Interviewer: Our starting design is a 69-residue minibinder against a Spirochaetota 7-carboxy-7-deazaguanine synthase, or possibly one domain of it.

The target sequence: MKLKINEIFYSLQGEGSASGYPFIFIRFSNCNLRCLYCDTKFSFNEGEELPVKEVTERISYLPSVDHILITGGEPLLQKEGLLELLKELFVMKKKIFIETNGSVDISFLPREIVKIIDVKTPSSGYPSSFHIENLKYLTEKDDMKFVISDKEDFDFSVRFIEEHRLINKINLIFSPVYKVLEKEKLAQWILESGLPVRFSIQLHKLLKMK

The starting binder: NEEEEQREKDRKRIANLEEDLKKLNKGYEGVKAYYAQPGASSSARLSAKRYKQIIQEVEAEIAELKARQ

Co-folded model of the target and the binder:
């Protein structure tokens, strides 16, 4: 099986519940969405066709860390190659995290995978893209991330959480759109709301890291 | 020859950008439709403006590449 891979690299996880840990990142090419504030537009079409064995070989030349983040684009678009890669990474005893935009069915993913799932807000252009059946496959170990550009996005996100009764069901994360919403303003809205959501910023951008 | 290889790379880039443009236009229409509702904030105008800017940048790159064919 082959995968179209944009980049493989070693860095600190800058976001979410695993923020601050060393990770190996595998960025898949291609995405089914073109969200307005996407940080990884370079991965939409650019990439290298690699056999799964070559992906695992390249990982072996990086520092031996436990954590792998599969991201992209949308990695679930390359389902067959992804599943083969996951089997190899499990043999290597890796703890695997997958970022997904929420619009693609996740039911085929092994339970052991930590899922970092987006719910796209109105400002993204895709506020109705979330595949609602995905909620059945999410647990307390998983992250649900809302990237916020303005107060309408914030209010949309609160309504989504309340409508689906997600408090205490999954790690809820609000993050500001980089260079669009002031970090301090989002933090203030969270505090004023009283909601038990995690404020997250992109740590790697503060450190000027990849 | 290297010139023909570059033209082939440019043709592939054009095809990719045209596919991106289709998805960007869908995003643009989504923002417009959502914020066209009564009571929508001025943030819809800013989001639509940003989409339009990105679309124009992609269209310009496509035109530049086609001119080199």
């Amino acid at each position: 099986m082959k995968l179209k891979i944009n980049e493989i690299f070693y860095s600190l996880q800058g976001e979410g519940s695993a923020s601050g840990y060393p990770f190996i990142f595998i960025r898949f090419s291609n995405c089914n969405l073109r969200c307005l504030y996407c940080d990884t537009k370079f991965s939409f079409n650019e990439g290298e066709e690699l056999p799964v064995k070559e992906v695992t070989e390249r990982i072996s030349y990086l520092p031996s860390v436990d954590h792998i983040l599969i991201t992209g684009g949308e990695p679930l678009l390359q389902k067959e190659g992804l599943l083969e890669l996951l089997k190899e990474l499990f043999v290597m005893k890796k703890k695997i995290f997958i970022e997904t935009n929420g619009s693609v069915d996740i039911s085929f993913l092994p339970r052991e995978i930590v899922k970092i799932i987006d719910v796209k807000t109105p400002s993204s252009g895709y506020p109705s893209s979330f595949h609602i059946e995905n909620l059945k496959y999410l647990t307390e170990k998983d992250d649900m991330k809302f990237v916020i550009s303005d107060k309408e996005d914030f209010d949309f996100s609160v309504r989504f959480i309340e409508e689906h009764r997600l408090i205490n069901k999954i790690n809820l994360i609000f993050s500001p759109v980089y260079k669009v919403l002031e970090k301090e303003k989002l933090a203030q809205w969270i505090l004023e709301s009283g909601l038990p959501v995690r404020f997250s910023i992109q740590l790697h951008k503060l450190l000027k890291m990849k | 020859n290297e010139e023909e290889e570059q033209r082939e790379k440019d043709r592939k880039r054009i095809a990719n950008l045209e596919e991106d443009l289709k998805k960007l236009n869908k995003g643009y229409e989504g923002v417009k439709a959502y914020y066209a509702q009564p009571g929508a904030s001025s943030s819809a105008r800013l989001s639509a403006k940003r989409y339009k800017q990105i679309i124009q940048e992609v269209e310009a790159e496509i035109a530049e590449l086609k001119a080199r064919q």

How does it sit?

Designer: Every structure and effect here comes from computational prediction, with no experiment behind it. The binder lays two helices against the target. On helix 1, Asn16, Asp20, Lys23 and Leu24 meet the target's loops around Arg34 and Asn45, while Tyr34 and Tyr35 rest on its Pro122. The binder's Ser41, in the connecting loop, and Ser43, on helix 2, hydrogen-bond to the target's Glu152. Farther along, Arg50 and Tyr51 lie against the target's Leu36.

Interviewer: In the first trial, which way does N16D+D20N shift affinity?

Designer: Downward; predicted affinity drops. The binder's Asn16 lay against the target's Asn45, and Asp20 formed a salt bridge with Arg34 and a hydrogen bond to Asn45. The variant has no reliable pose, so its contacts are unknown. Moving the negative charge along the helix may be unfavorable, but this trial cannot separate the mutations. The starting design remains the current lead.

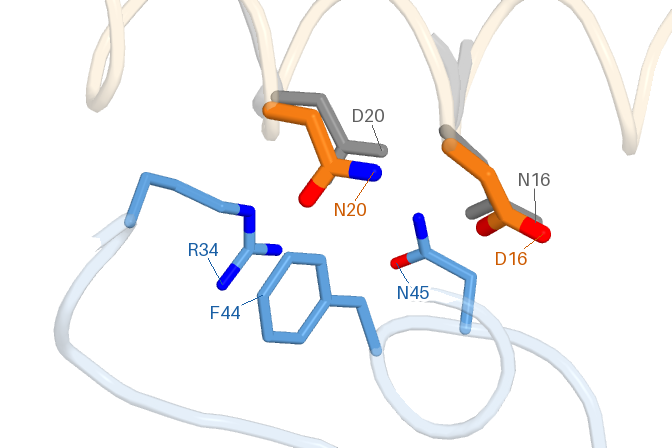
N16D+D20N overlaid on the earlier pose near the target's Arg34, Phe44 and Asn45, with old side chains gray, new ones orange and target residues blue. Each close-up shows one of several predicted models, with close polar atoms joined by dashes; the discussion ignores those that don't recur across predictions.

Interviewer: Imagine a version differing only by K23L+S47A. How does it compare?

Designer: Its predicted affinity is much higher. The binder's Lys23 hydrogen-bonded to the backbone of the target's Cys31, but held a positive charge close to Arg34. Leu23 gives up that bond while keeping the packing on Asn32 and Arg34 and the backbone hydrogen bond to Tyr126. Ala47 on helix 2, like the serine before it, only grazes the target, and the binder's Ser43 loses its bond to Glu152. Relief of charge repulsion is a plausible cause, though neither mutation is tried alone. Both enter the current lead.

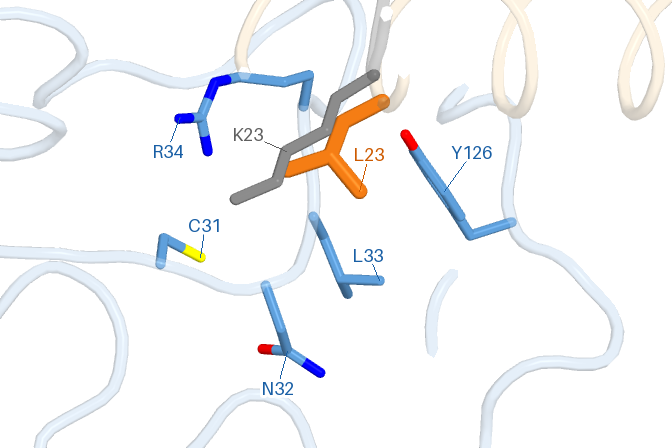
K23L beside the target's Cys31, Asn32, Leu33, Arg34 and Tyr126.

Interviewer: Is L24D+G27R worth pursuing for binding?

Designer: No, it is predicted to bind far worse, with no dependable pose. The binder's Leu24 packed against the target's Arg34, and Gly27 just brushed Gly125 and Tyr126. Aspartate offers less nonpolar surface than leucine, and arginine may not fit where glycine sat. Either could be responsible.

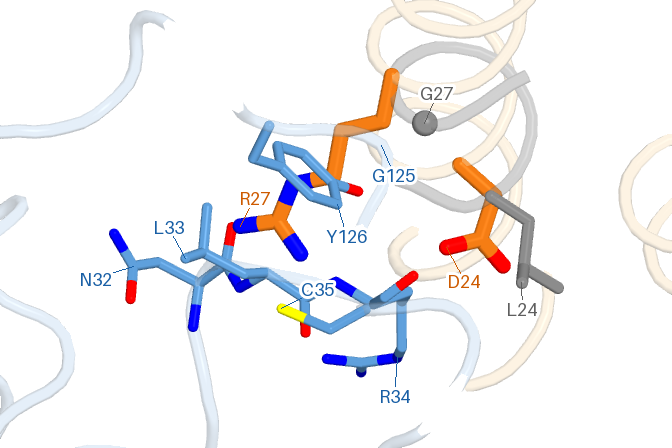
L24D+G27R overlaid on the earlier pose, near the target's Arg34, Gly125 and Tyr126.

Interviewer: Should I expect D20R+L24P to boost binding?

Designer: No, expect a steep decline, again without a trustworthy pose. Arginine at binder position 20 would replace the salt bridge to the target's Arg34 with a like charge. Proline removes the leucine that packed on that same residue and, lacking a backbone NH, probably disturbs helix 1.

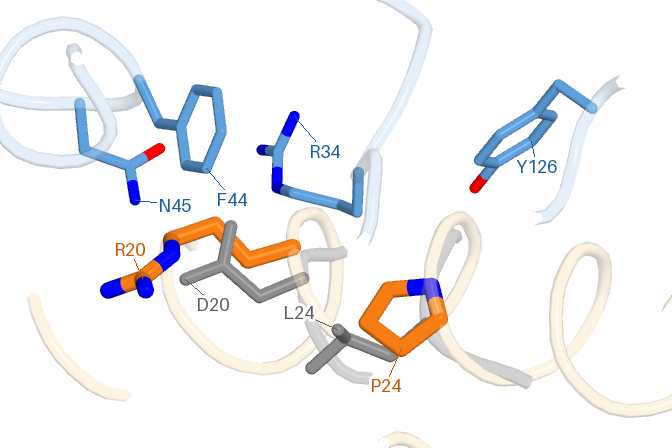
D20R+L24P overlaid on the earlier pose, near the target's Arg34, Phe44, Asn45 and Tyr126.

Interviewer: Predict the direction for L23Y+Y51R.

Designer: Sharply downward; affinity likely falls, and the model cannot place the binder with confidence. Its Tyr51 packed on the target's Leu36 and Gly125 and hydrogen-bonded to the backbone of Arg34, Leu36 and Ser124. Arginine swaps that ring for a flexible, charged chain, while tyrosine may be too bulky for Leu23's spot against Asn32 and Arg34.

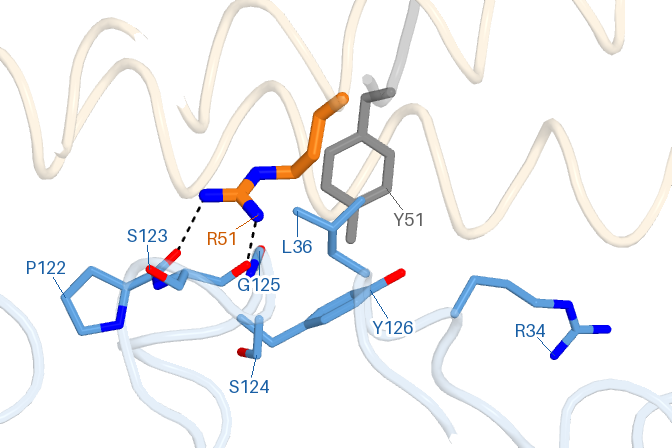
Y51R near the target's Arg34, Leu36, Ser124, Gly125 and Tyr126.

Interviewer: How would a version with only K26W compare?

Designer: Its predicted affinity is about the same. Lys26 on helix 1 hardly reached the target's Gly125 and Tyr126, whereas tryptophan packs on Leu33 and Tyr126. The added contact brings no evident gain, for reasons the structure doesn't reveal. The current lead keeps its lysine.

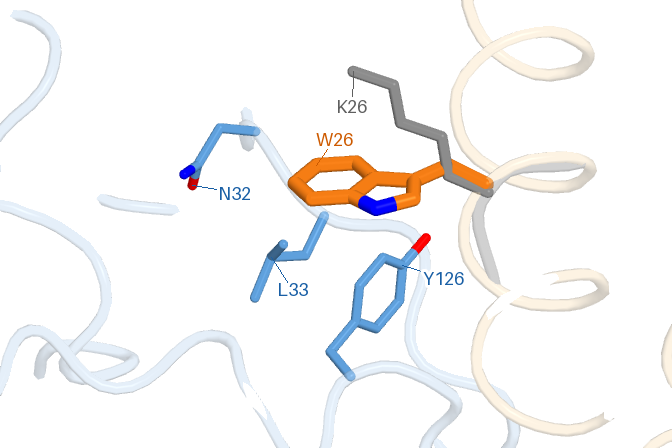
K26W beside the target's Asn32, Leu33 and Tyr126.

Interviewer: Is Y35E worth pursuing?

Designer: Yes, it is predicted to bind better. The binder's Tyr35 packed on the target's Pro122 and Glu152, yet Glu35 makes no lasting contact. The changes appear elsewhere. The binder's Ser42 gains side-chain and backbone hydrogen bonds to Glu152, and Ser43 gains a backbone one, while Tyr51 loses its bonds to Leu36 and Ser124. Removing the ring may let the start of helix 2 settle against Glu152, since the free NH groups at a helix's start suit a carboxylate. Y35E joins the current lead.

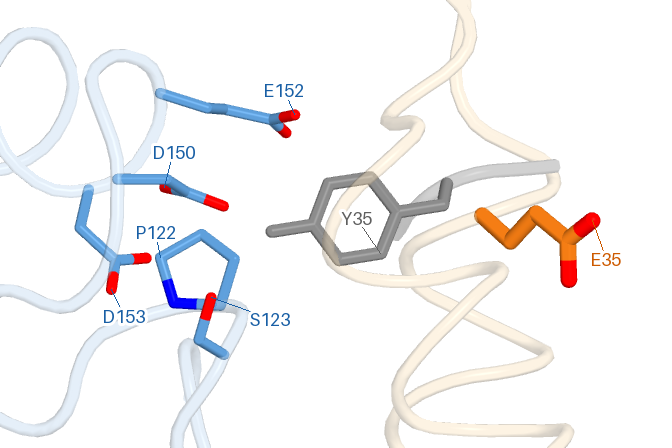
Y35E near the target's Pro122, Ser123, Asp150, Glu152 and Asp153.

Interviewer: Should I expect a boost from K26Q+Y51F?

Designer: Yes, a boost is likely. Neither lysine nor glutamine at binder position 26 holds a steady contact. Phe51 loses tyrosine's remaining hydrogen bond, to the backbone of the target's Arg34, but keeps the packing on Leu36 and Gly125 and adds Tyr126. The site may prefer a wholly nonpolar ring, although a contribution from Gln26 cannot be excluded. Both are carried forward.

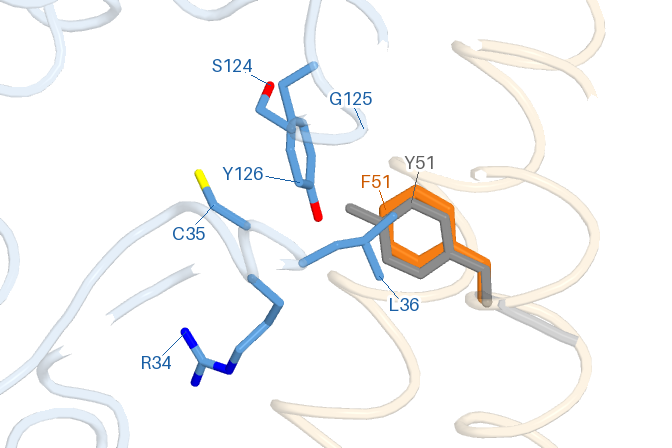
Y51F among the target's Arg34, Leu36, Ser124, Gly125 and Tyr126.

Interviewer: Which way does Y34Q move affinity?

Designer: Downward, by a large predicted margin. In the current lead, the binder's Tyr34 packs on the target's Pro122, Pro127 and Phe156, a nonpolar patch well suited to an aromatic ring. Glutamine only skims Pro127. The binder's Ser42 also loses its bonds to Glu152, and Ser43 its packing on Pro122, which suggests the ring helps hold helix 2 in position.

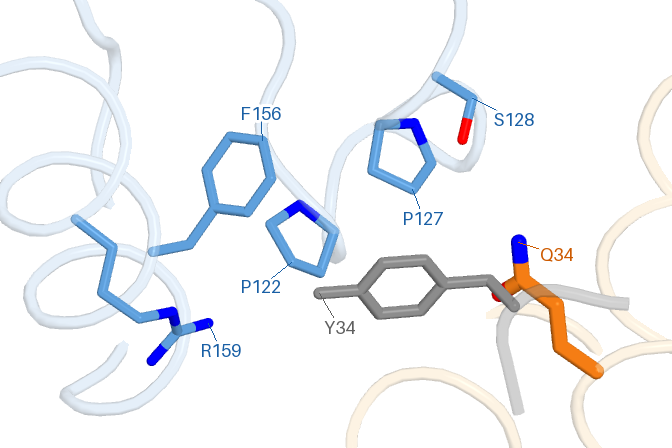
Y34Q near the target's Pro122, Pro127, Ser128, Phe156 and Arg159.

Interviewer: Picture the current lead with G27D+A47V. How does it compare?

Designer: Its computed affinity is much lower, and no convincing pose emerges. The binder's Gly27 lightly touches the target's Gly125 and Tyr126, as Ala47 does Leu36, Pro122, Ser123 and Gly125. Light contact need not mean spare room. These residues may be small enough to let the helices lie close, so enlarging either could push them away.

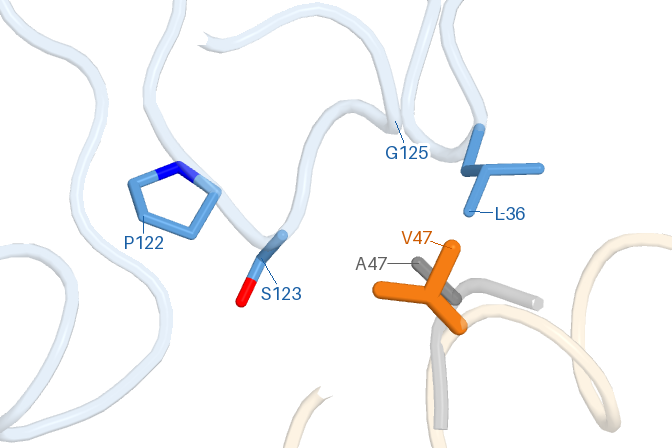
A47V beside the target's Leu36, Pro122, Ser123 and Gly125.

Interviewer: Is S43M worth pursuing?

Designer: No, the prediction is far weaker binding. The binder's Ser43 hydrogen-bonds to the target's Asp150 and Glu152 and packs on Pro122 and Glu152. Methionine keeps the backbone bond to Glu152 and leans on Asp150, but has no hydroxyl to offer these carboxylates, which probably explains the loss. New packing between the binder's Ser41 and Glu152 does not make up for it.

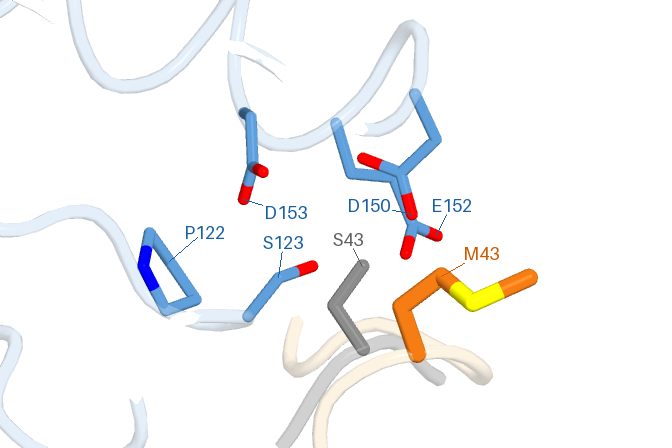
S43M near the target's Pro122, Ser123, Asp150, Glu152 and Asp153.

Interviewer: Should I expect S42I+R50I to boost binding?

Designer: No, expect little change. Both lie on helix 2. Ile42 loses serine's side-chain bond to the target's Glu152 but retains the backbone one, and Ile50 packs on Leu36 as arginine did. Unless their effects cancel, both positions seem tolerant. Neither mutation is kept.

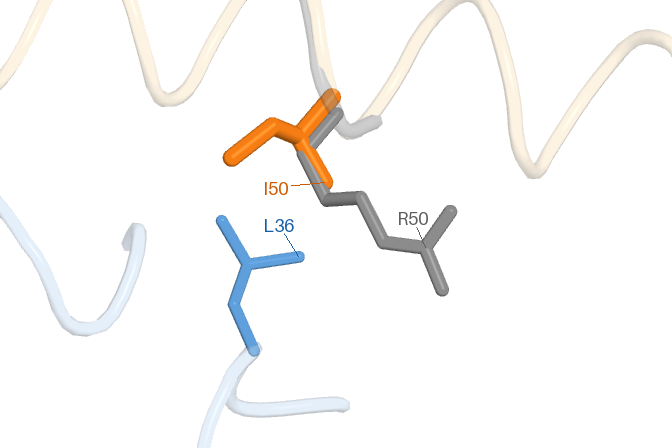
R50I beside the target's Leu36.

Interviewer: Predict the direction for N16R+F51N.

Designer: Steeply downward; affinity likely drops, and the pose becomes uncertain. Asparagine at binder position 51 is small and polar, probably a poor substitute for the ring against the target's Leu36, Gly125 and Tyr126. Arg16 also puts a long, charged chain where asparagine met the target's Asn45, and its share is unknown.

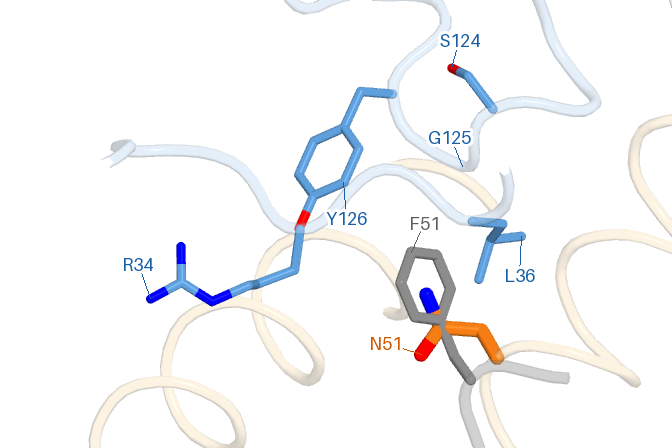
F51N near the target's Arg34, Leu36, Ser124, Gly125 and Tyr126.

Interviewer: Imagine D20N alone. How does that compare?

Designer: Predicted affinity is roughly unchanged, so Asp20 stays. The binder's Asn20 trades the salt bridge for hydrogen bonds to the target's Arg34 and Asn45, so a neutral polar partner seems sufficient. That points to N16D, or the combination, as the trouble in the first trial, although the binder has changed since then.

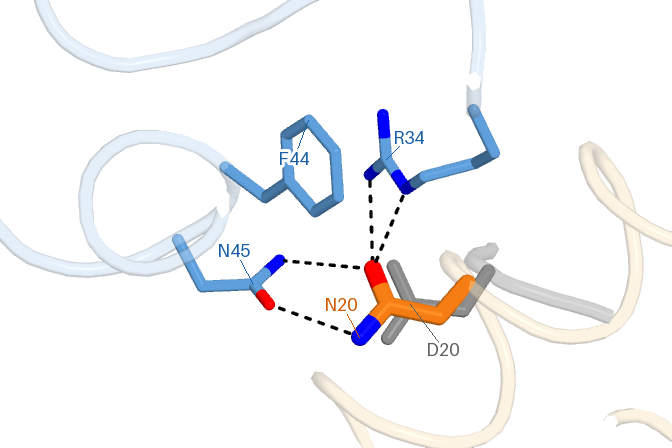
D20N beside the target's Arg34, Phe44 and Asn45.

Interviewer: Is L24K+F51A worth pursuing?

Designer: No, it is expected to bind much worse. The binder's Lys24 still packs on the target's Arg34 but brings a like charge close to it. Ala51 scarcely reaches Leu36 and loses Gly125 and Tyr126. Helix 2 seems to shift, with Ala47 now against the target's Ser123 and Ser43 off Pro122. Repulsion and lost packing could both contribute.

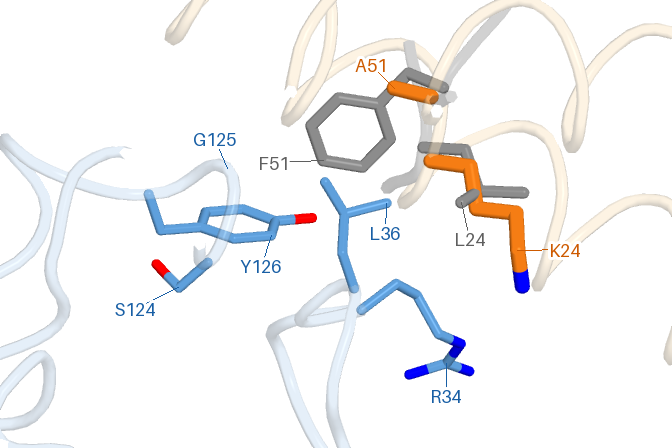
L24K+F51A near the target's Arg34, Leu36, Ser124, Gly125 and Tyr126.

Interviewer: Should I expect G27I+F51D to boost binding?

Designer: No, expect a large decline, with no reliable pose to inspect. Isoleucine adds a branched side chain where the binder's Gly27 lay beside the target's Gly125 and Tyr126, and Asp51 puts a charge where a ring packed. Crowding and the cost of burying a charge are both plausible.

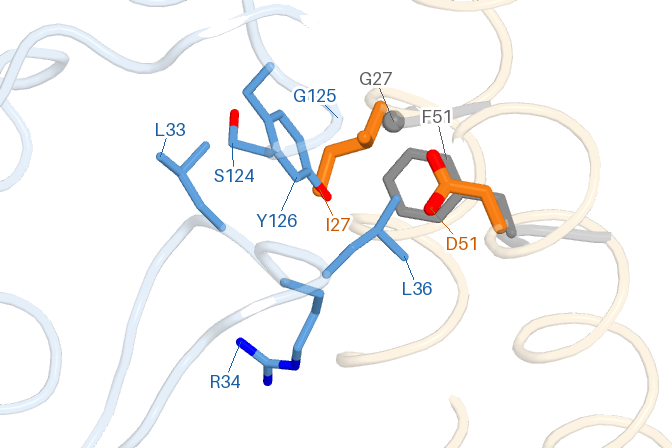
G27I+F51D overlaid on the earlier pose, near the target's Arg34, Leu36, Gly125 and Tyr126.

Interviewer: Which design comes out best overall?

Designer: The one carrying K23L+K26Q+Y35E+S47A+Y51F. It has a confidently modelled interface and is predicted to bind far better than the start.

Its sequence: NEEEEQREKDRKRIANLEEDLKLLNQGYEGVKAYEAQPGASSSARLAAKRFKQIIQEVEAEIAELKARQ

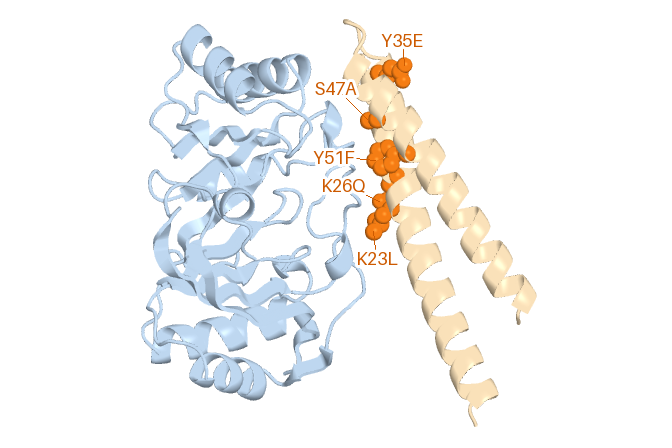
The final complex, with the target pale blue, the binder pale orange and side chains that differ from the start as orange spheres.

Interviewer: What does this target want from a binder?

Designer: The predictions favor an aromatic ring at binder position 34, against the target's Pro122, Pro127 and Phe156, and a small hydrogen-bond donor, serine, at 43, facing Asp150 and Glu152. Those have the clearest support, from single mutations. They also favor glutamate over tyrosine at 35, apparently letting helix 2 meet Glu152.

Paired mutations suggest phenylalanine at binder position 51, against the target's Leu36, Gly125 and Tyr126, and leucines at 23 and 24 beside Arg34. Position 20 accepts aspartate or asparagine, and 26, 42 and 50 look tolerant.

With the same caution about pairs, the predictions argue against positive charge near the target's Arg34, proline within helix 1, charged replacements for the binder's Asn16, larger residues at 27 and 47, and losing the ring at 51.